The target is a core-binding (CB) domain-containing protein from Coemansia biformis, and the binder is a 64-residue minibinder.

Target sequence: MLYTDIELQRAKDIVETCDTVSPRTKGCYSSRIATWIHFCNTCCSGDDLITEQRLADYVEWLVSSGTAEHIRQGTTHIQQVIRNQLHGVMCYWRIQNGGRTDVSDPRQGPIFAEKWQQIAGHYSHLY

Starting design: PLTPRIRELLRRFRPIAEELARRYDAWEADDAQMYAAADRFAEENGASDEELEALYGLVDELTS

Predicted starting complex, target first:
Amino acid sequence: MLYTDIELQRAKDIVETCDTVSPRTKGCYSSRIATWIHFCNTCCSGDDLITEQRLADYVEWLVSSGTAEHIRQGTTHIQQVIRNQLHGVMCYWRIQNGGRTDVSDPRQGPIFAEKWQQIAGHYSHLY
Amino acid sequence: PLTPRIRELLRRFRPIAEELARRYDAWEADDAQMYAAADRFAEENGASDEELEALYGLVDELTS
């Protein structure tokens, strides 16, 4: 189970507050944010704050829980599946930060970059 | 279906979409920007709804 109906509905409500997202993008972002909320409920006691450390933990969880493989379709690489999930989660990050410009993109930080390289090396020969 | 016009629109859009996909992979662009580029390209070329869906399909391909 990727997420509950309650988690999905919460994600849909979040995406509806994002004025710059087209209807096509809202559909795929809802699923990606619901998966993030499920991770937070499972591993973070429901605290869904998006930080660099938590995104690194999320990447590891997507791999270790088998969630990324469950989402994967066709010949898409696992790292690409994870990349797509994170693009959706960043819609929620922007909402959490209220458009503040003094907060750096957590995907650009060194903690996340190290985890991202580890995932790339781990899957390079499999997919 | 791939009409000759859809093929031509895809051919012309592909380099635009590929540059955005490189930025997407580098965390410098997101899905919303890629679909907006397809919308803009479609408007500039008088594309039908079916032709726009083909452009979206190329975005989907490049991010899958």

All structures here are computed, and every binding outcome is a prediction rather than a measurement.

The starting design has three helices and sits against a largely helical, arginine-rich face of the target. From helix 1, binder Tyr24 lies against target Arg83 and His87 and hydrogen-bonds to Asn84, while binder Asp25 forms a salt bridge with Arg83. In the following loop, binder Trp27 nestles among target Arg83, Leu86, His87, Arg107, Phe112 and Trp116. Binder Asp31, in helix 2, meets target Tyr29 and Arg32. Binder Tyr35, Glu53, Tyr56 and Asp60 gather around target Arg24, and the backbone of binder Thr63 hydrogen-bonds to target Gln80 and Asn84.

## Variant 1: D25N

A quick pass on D25N suggests that it helps predicted binding. Binder Asp25, in helix 1, has a salt bridge and a backbone hydrogen bond to target Arg83. Asparagine loses both but still rests against the arginine. The contacts do not explain the gain, though they suggest that this position needs no negative charge. D25N is carried forward.

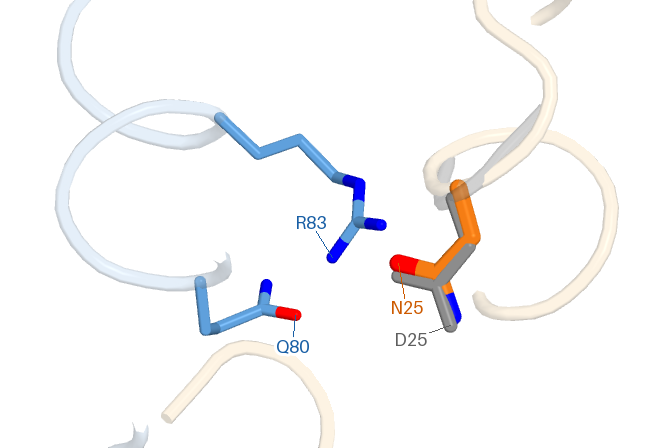
D25N beside target Gln80 and Arg83, with the old side chain in gray, the new one in orange and target residues in blue. Dashes in these pictures mark polar contacts in a single prediction; the text counts only contacts that most of the models share.

## Variant 2: W27Y

Swap in W27Y and the design ends up a far weaker binder in the prediction. Binder Trp27 reaches from its loop into the pocket that includes target Leu86, Phe112 and Trp116. With tyrosine, the complex cannot be modelled reliably, so there are no new contacts to interpret. The smaller ring plausibly fills this site less well than the broad indole. Trp27 stays.

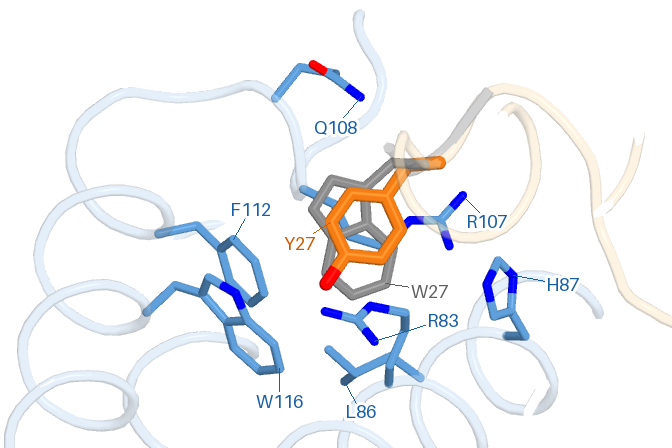
W27Y with target Arg83, Leu86, His87, Arg107, Gln108, Phe112 and Trp116.

## Variant 3: Y35H

When Y35H is introduced into the running best, predicted binding improves greatly. Binder Tyr35, in helix 2, leans only on target Arg24. Histidine keeps that contact and also lies against target Thr25 and hydrogen-bonds to it.

Elsewhere, binder Tyr24 settles against target Asn84, binder Asp31 meets target Cys28, and the backbone of binder Asn25 bonds to target Arg83. A compact polar ring may let the whole binder seat more closely. Y35H is carried forward.

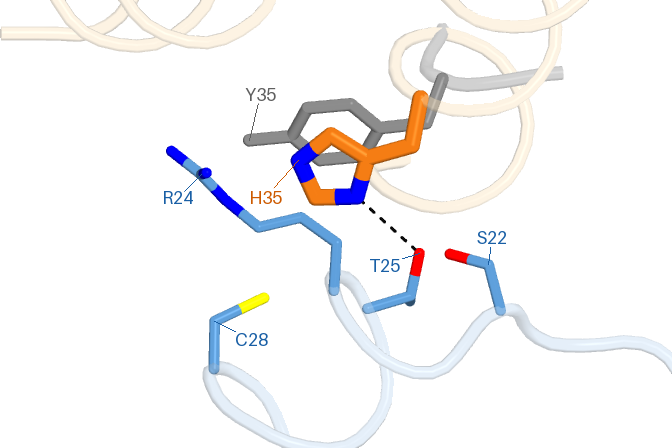
Y35H with target Ser22, Arg24, Thr25 and Cys28.

## Variant 4: D60Q

With D60Q, modelled binding stays about where it was. Binder Asp60, in helix 3, forms a salt bridge with target Arg24, whereas glutamine only grazes it. The bridge appears dispensable, perhaps because binder Glu53 also pairs with that arginine. The replacement is not kept.

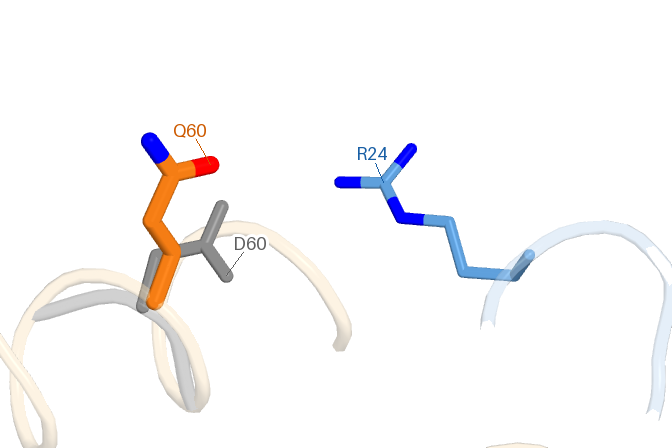
D60Q beside target Arg24.

## Variant 5: E43A

With the running best as the baseline, E43A leaves predicted affinity essentially unchanged. Neither glutamate nor alanine at this helix 2 position makes lasting contact with the target, which fits the neutral result. Glu43 stays.

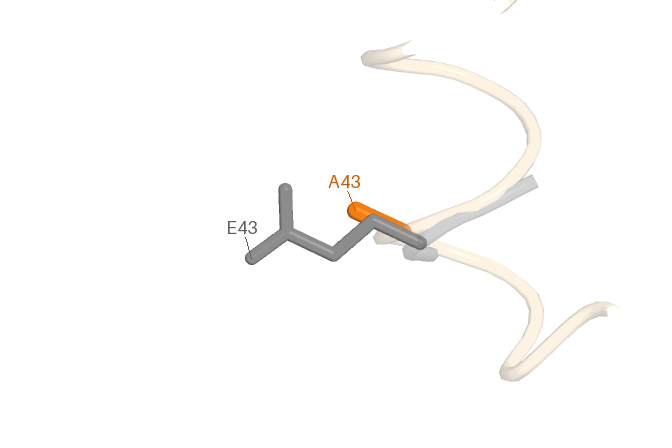
E43A, with no target residue close enough to be drawn.

## Variant 6: H35E

At a quick pass, H35E seems to hurt predicted binding badly. Glutamate hydrogen-bonds to target Ser22 and Thr25 but gives up histidine's packing against Arg24 and Thr25. Binder Tyr24 also loses its packing with target Asn84, binder Asp31 leaves target Cys28, and binder Glu53 loses its salt bridge to Arg24.

Tyrosine offers a ring without the Thr25 bond, and glutamate offers the bond without a ring. Position 35 seems to do best with both, and His35 stays.

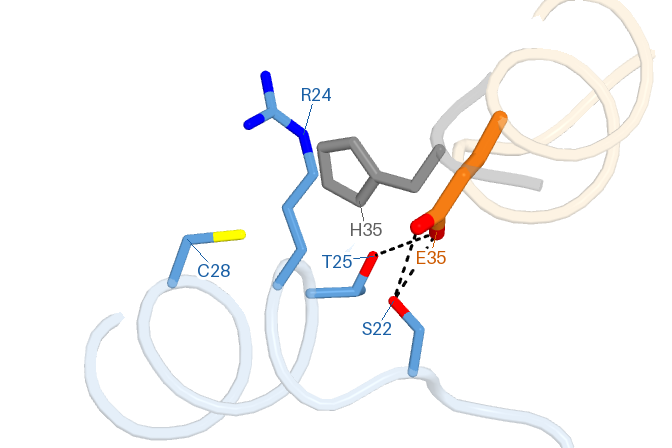
H35E with target Ser22, Arg24, Thr25 and Cys28.

## Variant 7: T63S

Swap in T63S and the model gives a weaker binder. Near the end of helix 3, serine makes the same backbone hydrogen bonds to target Gln80 and Asn84 as threonine, so the contacts do not account for the decline. Losing the branched side chain may matter for local shape. Serine is dropped.

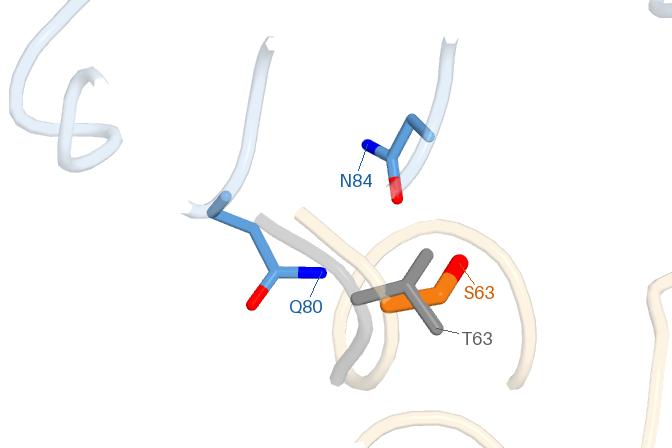
T63S beside target Gln80 and Asn84.

## Variant 8: W27F+H35Y

When W27F+H35Y is introduced into the running best, predicted binding declines sharply. Binder Phe27 retains most of tryptophan's neighbours but loses target His87, and the backbones of binder Phe27 and Ala26 now bond to target Gln108. Binder Tyr35 loses target Thr25, and the packing that histidine brought at target Asn84 and Cys28 disappears.

H35Y reverses a large predicted gain and could explain much of the drop, so the effect of W27F alone is unknown. Neither replacement is kept.

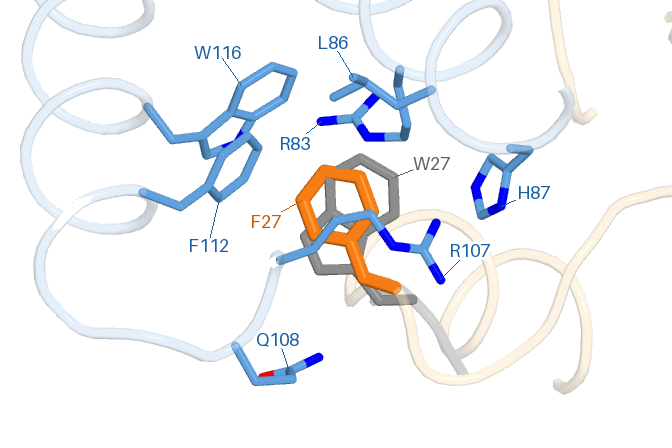
W27F with target Arg83, Leu86, His87, Arg107, Gln108, Phe112 and Trp116.

## Variant 9: D30W

As for D30W, computed binding gets much worse. Binder Asp30, in the loop before helix 2, forms a salt bridge with target Arg94. The tryptophan variant yields no trustworthy placement on the target. It removes the charge and adds considerable bulk, and either could be responsible. Asp30 stays.

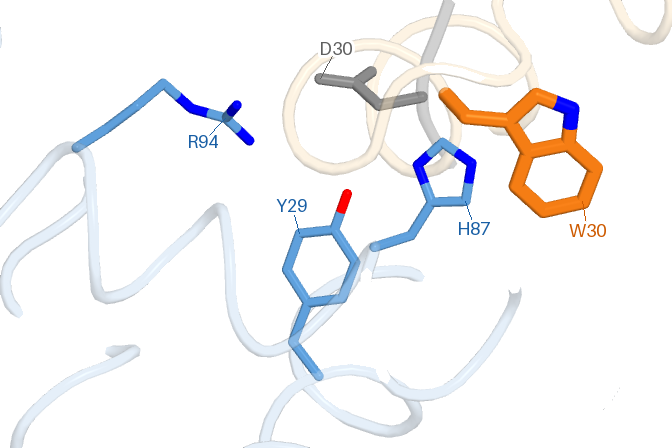
D30W laid onto the earlier design's pose, with target Tyr29, His87 and Arg94.

## Variant 10: D30E

Against the running best, D30E lowers predicted affinity by a wide margin. Glutamate keeps the salt bridge to target Arg94, lies against that side chain, and adds a bridge to target Arg107 and a hydrogen bond to His87. However, it also comes close to the like charge of target Asp105, and binder Asp31 loses target Cys28.

The extra methylene may push the carboxylate too far, causing repulsion and shifting the loop. Added contacts do not guarantee a better prediction, and Asp30 is retained.

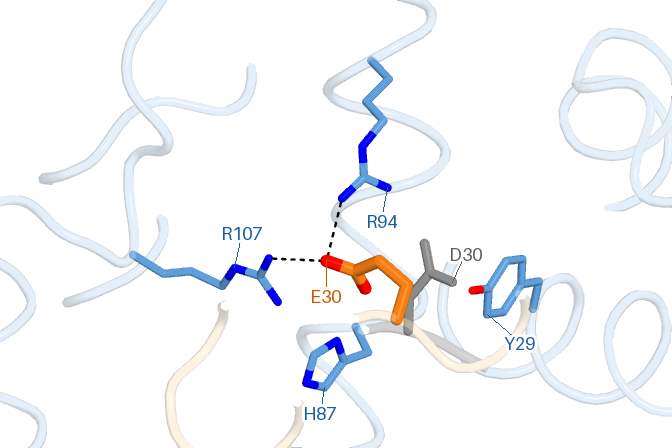
D30E with target Tyr29, His87, Arg94 and Arg107.

## Variant 11: D39E+T63I

A quick pass on D39E+T63I points to better predicted binding. In helix 2, binder Asp39 only brushes target Ser22, while the longer glutamate reaches it with a hydrogen bond. Binder Ile63 preserves the backbone bonds to target Gln80 and Asn84 and, like threonine, is branched at the beta carbon. Binder Asn25 loses its backbone bond to target Arg83.

The Ser22 bond and the larger branched residue are both plausible contributors, but neither replacement is tested alone. Both are carried forward.

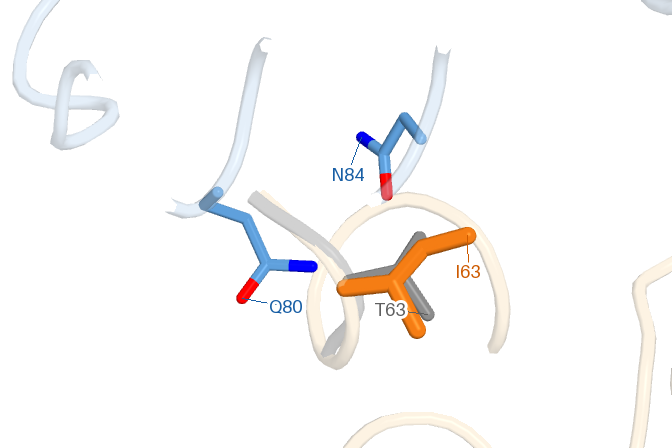
T63I beside target Gln80 and Asn84.

## Variant 12: Y24H

Swap in Y24H and the design is expected to bind more weakly. Binder Tyr24 spans target Arg83, Asn84 and His87, with hydrogen bonds to Asn84 and, through the backbone, to His87. Histidine adds a bond to His87 but loses Arg83 and Asn84, and neighbouring binder Asn25 loses a hydrogen bond to target Gln80. The smaller ring is probably too short to cover this stretch of target helix. Tyr24 stays.

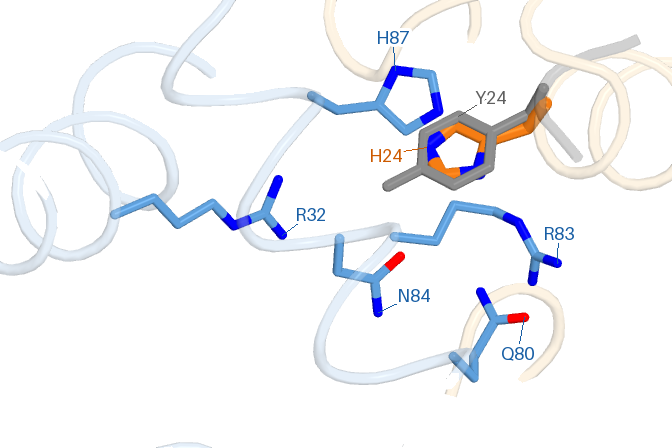
Y24H with target Arg32, Gln80, Arg83, Asn84 and His87.

## Variant 13: A32T

When A32T enters the running best, modelled binding declines. Binder Ala32, in helix 2, makes a backbone hydrogen bond to target Tyr29. Threonine trades it for glancing contact with target Thr20, Val21, Thr25 and Tyr29. Binder Asn25 regains its backbone bond to target Arg83, but binder Glu39 loses target Ser22. The bulkier side chain may nudge helix 2 out of place. Ala32 stays.

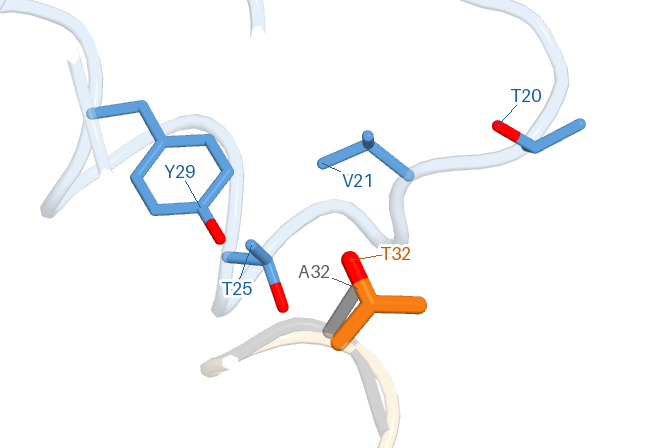
A32T with target Thr20, Val21, Thr25 and Tyr29.

## Variant 14: D49P

When it comes to D49P, predicted binding hardly moves. This helix 3 position has no persistent target contact with either residue. Proline often disrupts helices but may be tolerated here because it falls near the start of one. It is not kept.

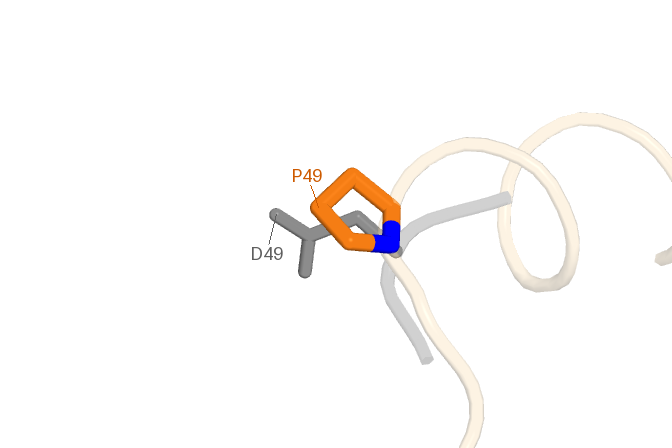
D49P, with no target residue near enough to be shown.

## Variant 15: R12Q

Relative to the running best, R12Q keeps expected affinity near baseline. Binder Arg12, in helix 1, does not consistently engage the target, and neither does glutamine. Removing this positive charge appears to matter little, and Arg12 stays.

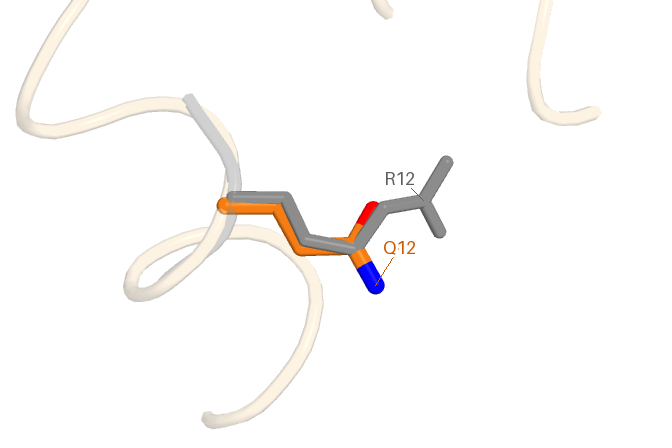
R12Q, with no target residue within drawing range.

## Variant 16: D30Q

On a quick pass, D30Q seems to hurt predicted binding severely. Glutamine cannot reproduce the salt bridge from binder Asp30 to target Arg94, and the model finds no dependable bound arrangement. Together with tryptophan and glutamate, this suggests that the site needs a short side chain, probably with a negative charge as well. Asp30 stays.

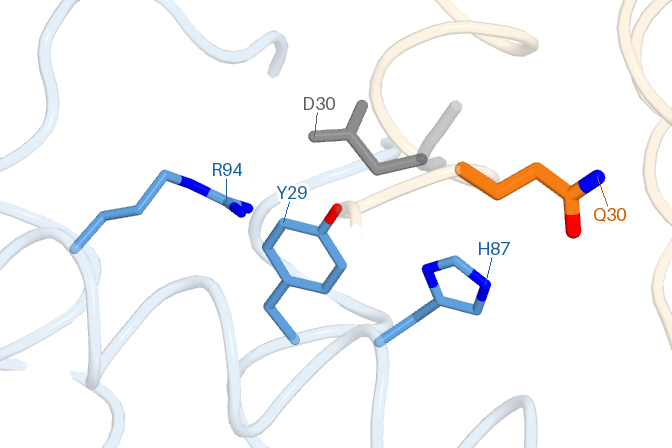
D30Q laid onto the earlier design's pose, with target Tyr29, His87 and Arg94.

## The resulting design

The overall best is variant 11, which carries D25N+Y35H+D39E+T63I. It is predicted to bind far better than the starting design, and its interface is modelled with confidence.

Final sequence: PLTPRIRELLRRFRPIAEELARRYNAWEADDAQMHAAAERFAEENGASDEELEALYGLVDELIS

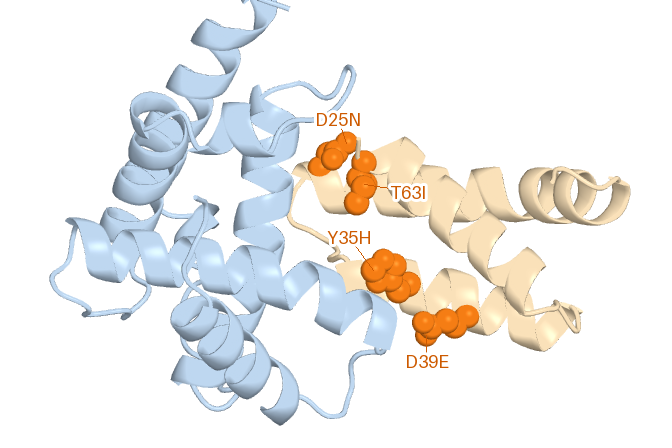
The whole final complex, with the target in pale blue, the binder in pale orange and the side chains that differ from the start as orange spheres.

## What this target wants

The predictions favor a large aromatic side chain, tryptophan, at binder position 27, in the pocket around target Leu86, His87, Phe112 and Trp116. They favor a short acid at binder position 30 facing target Arg94, and histidine at 35, where its ring meets target Arg24 and bonds to Thr25. Binder position 24 does better with tyrosine's reach across target Arg83, Asn84 and His87, and position 32 with a small alanine beside target Tyr29.

Neutral asparagine is preferred to aspartate at binder position 25. Binder Glu39, reaching target Ser22, and branched Ile63, beside target Gln80 and Asn84, are favored as a pair. Binder Asp31, Glu53 and Tyr56 also contact the target but are untested, while the replacements tried at 12, 43, 49 and 60 make little predicted difference.

The models argue against tyrosine at binder position 27, longer or bulkier residues at 30 and 32, tyrosine or glutamate at 35, and smaller residues at 24 and 63. Despite the target's many arginines, they reward acidic side chains only where position and length fit.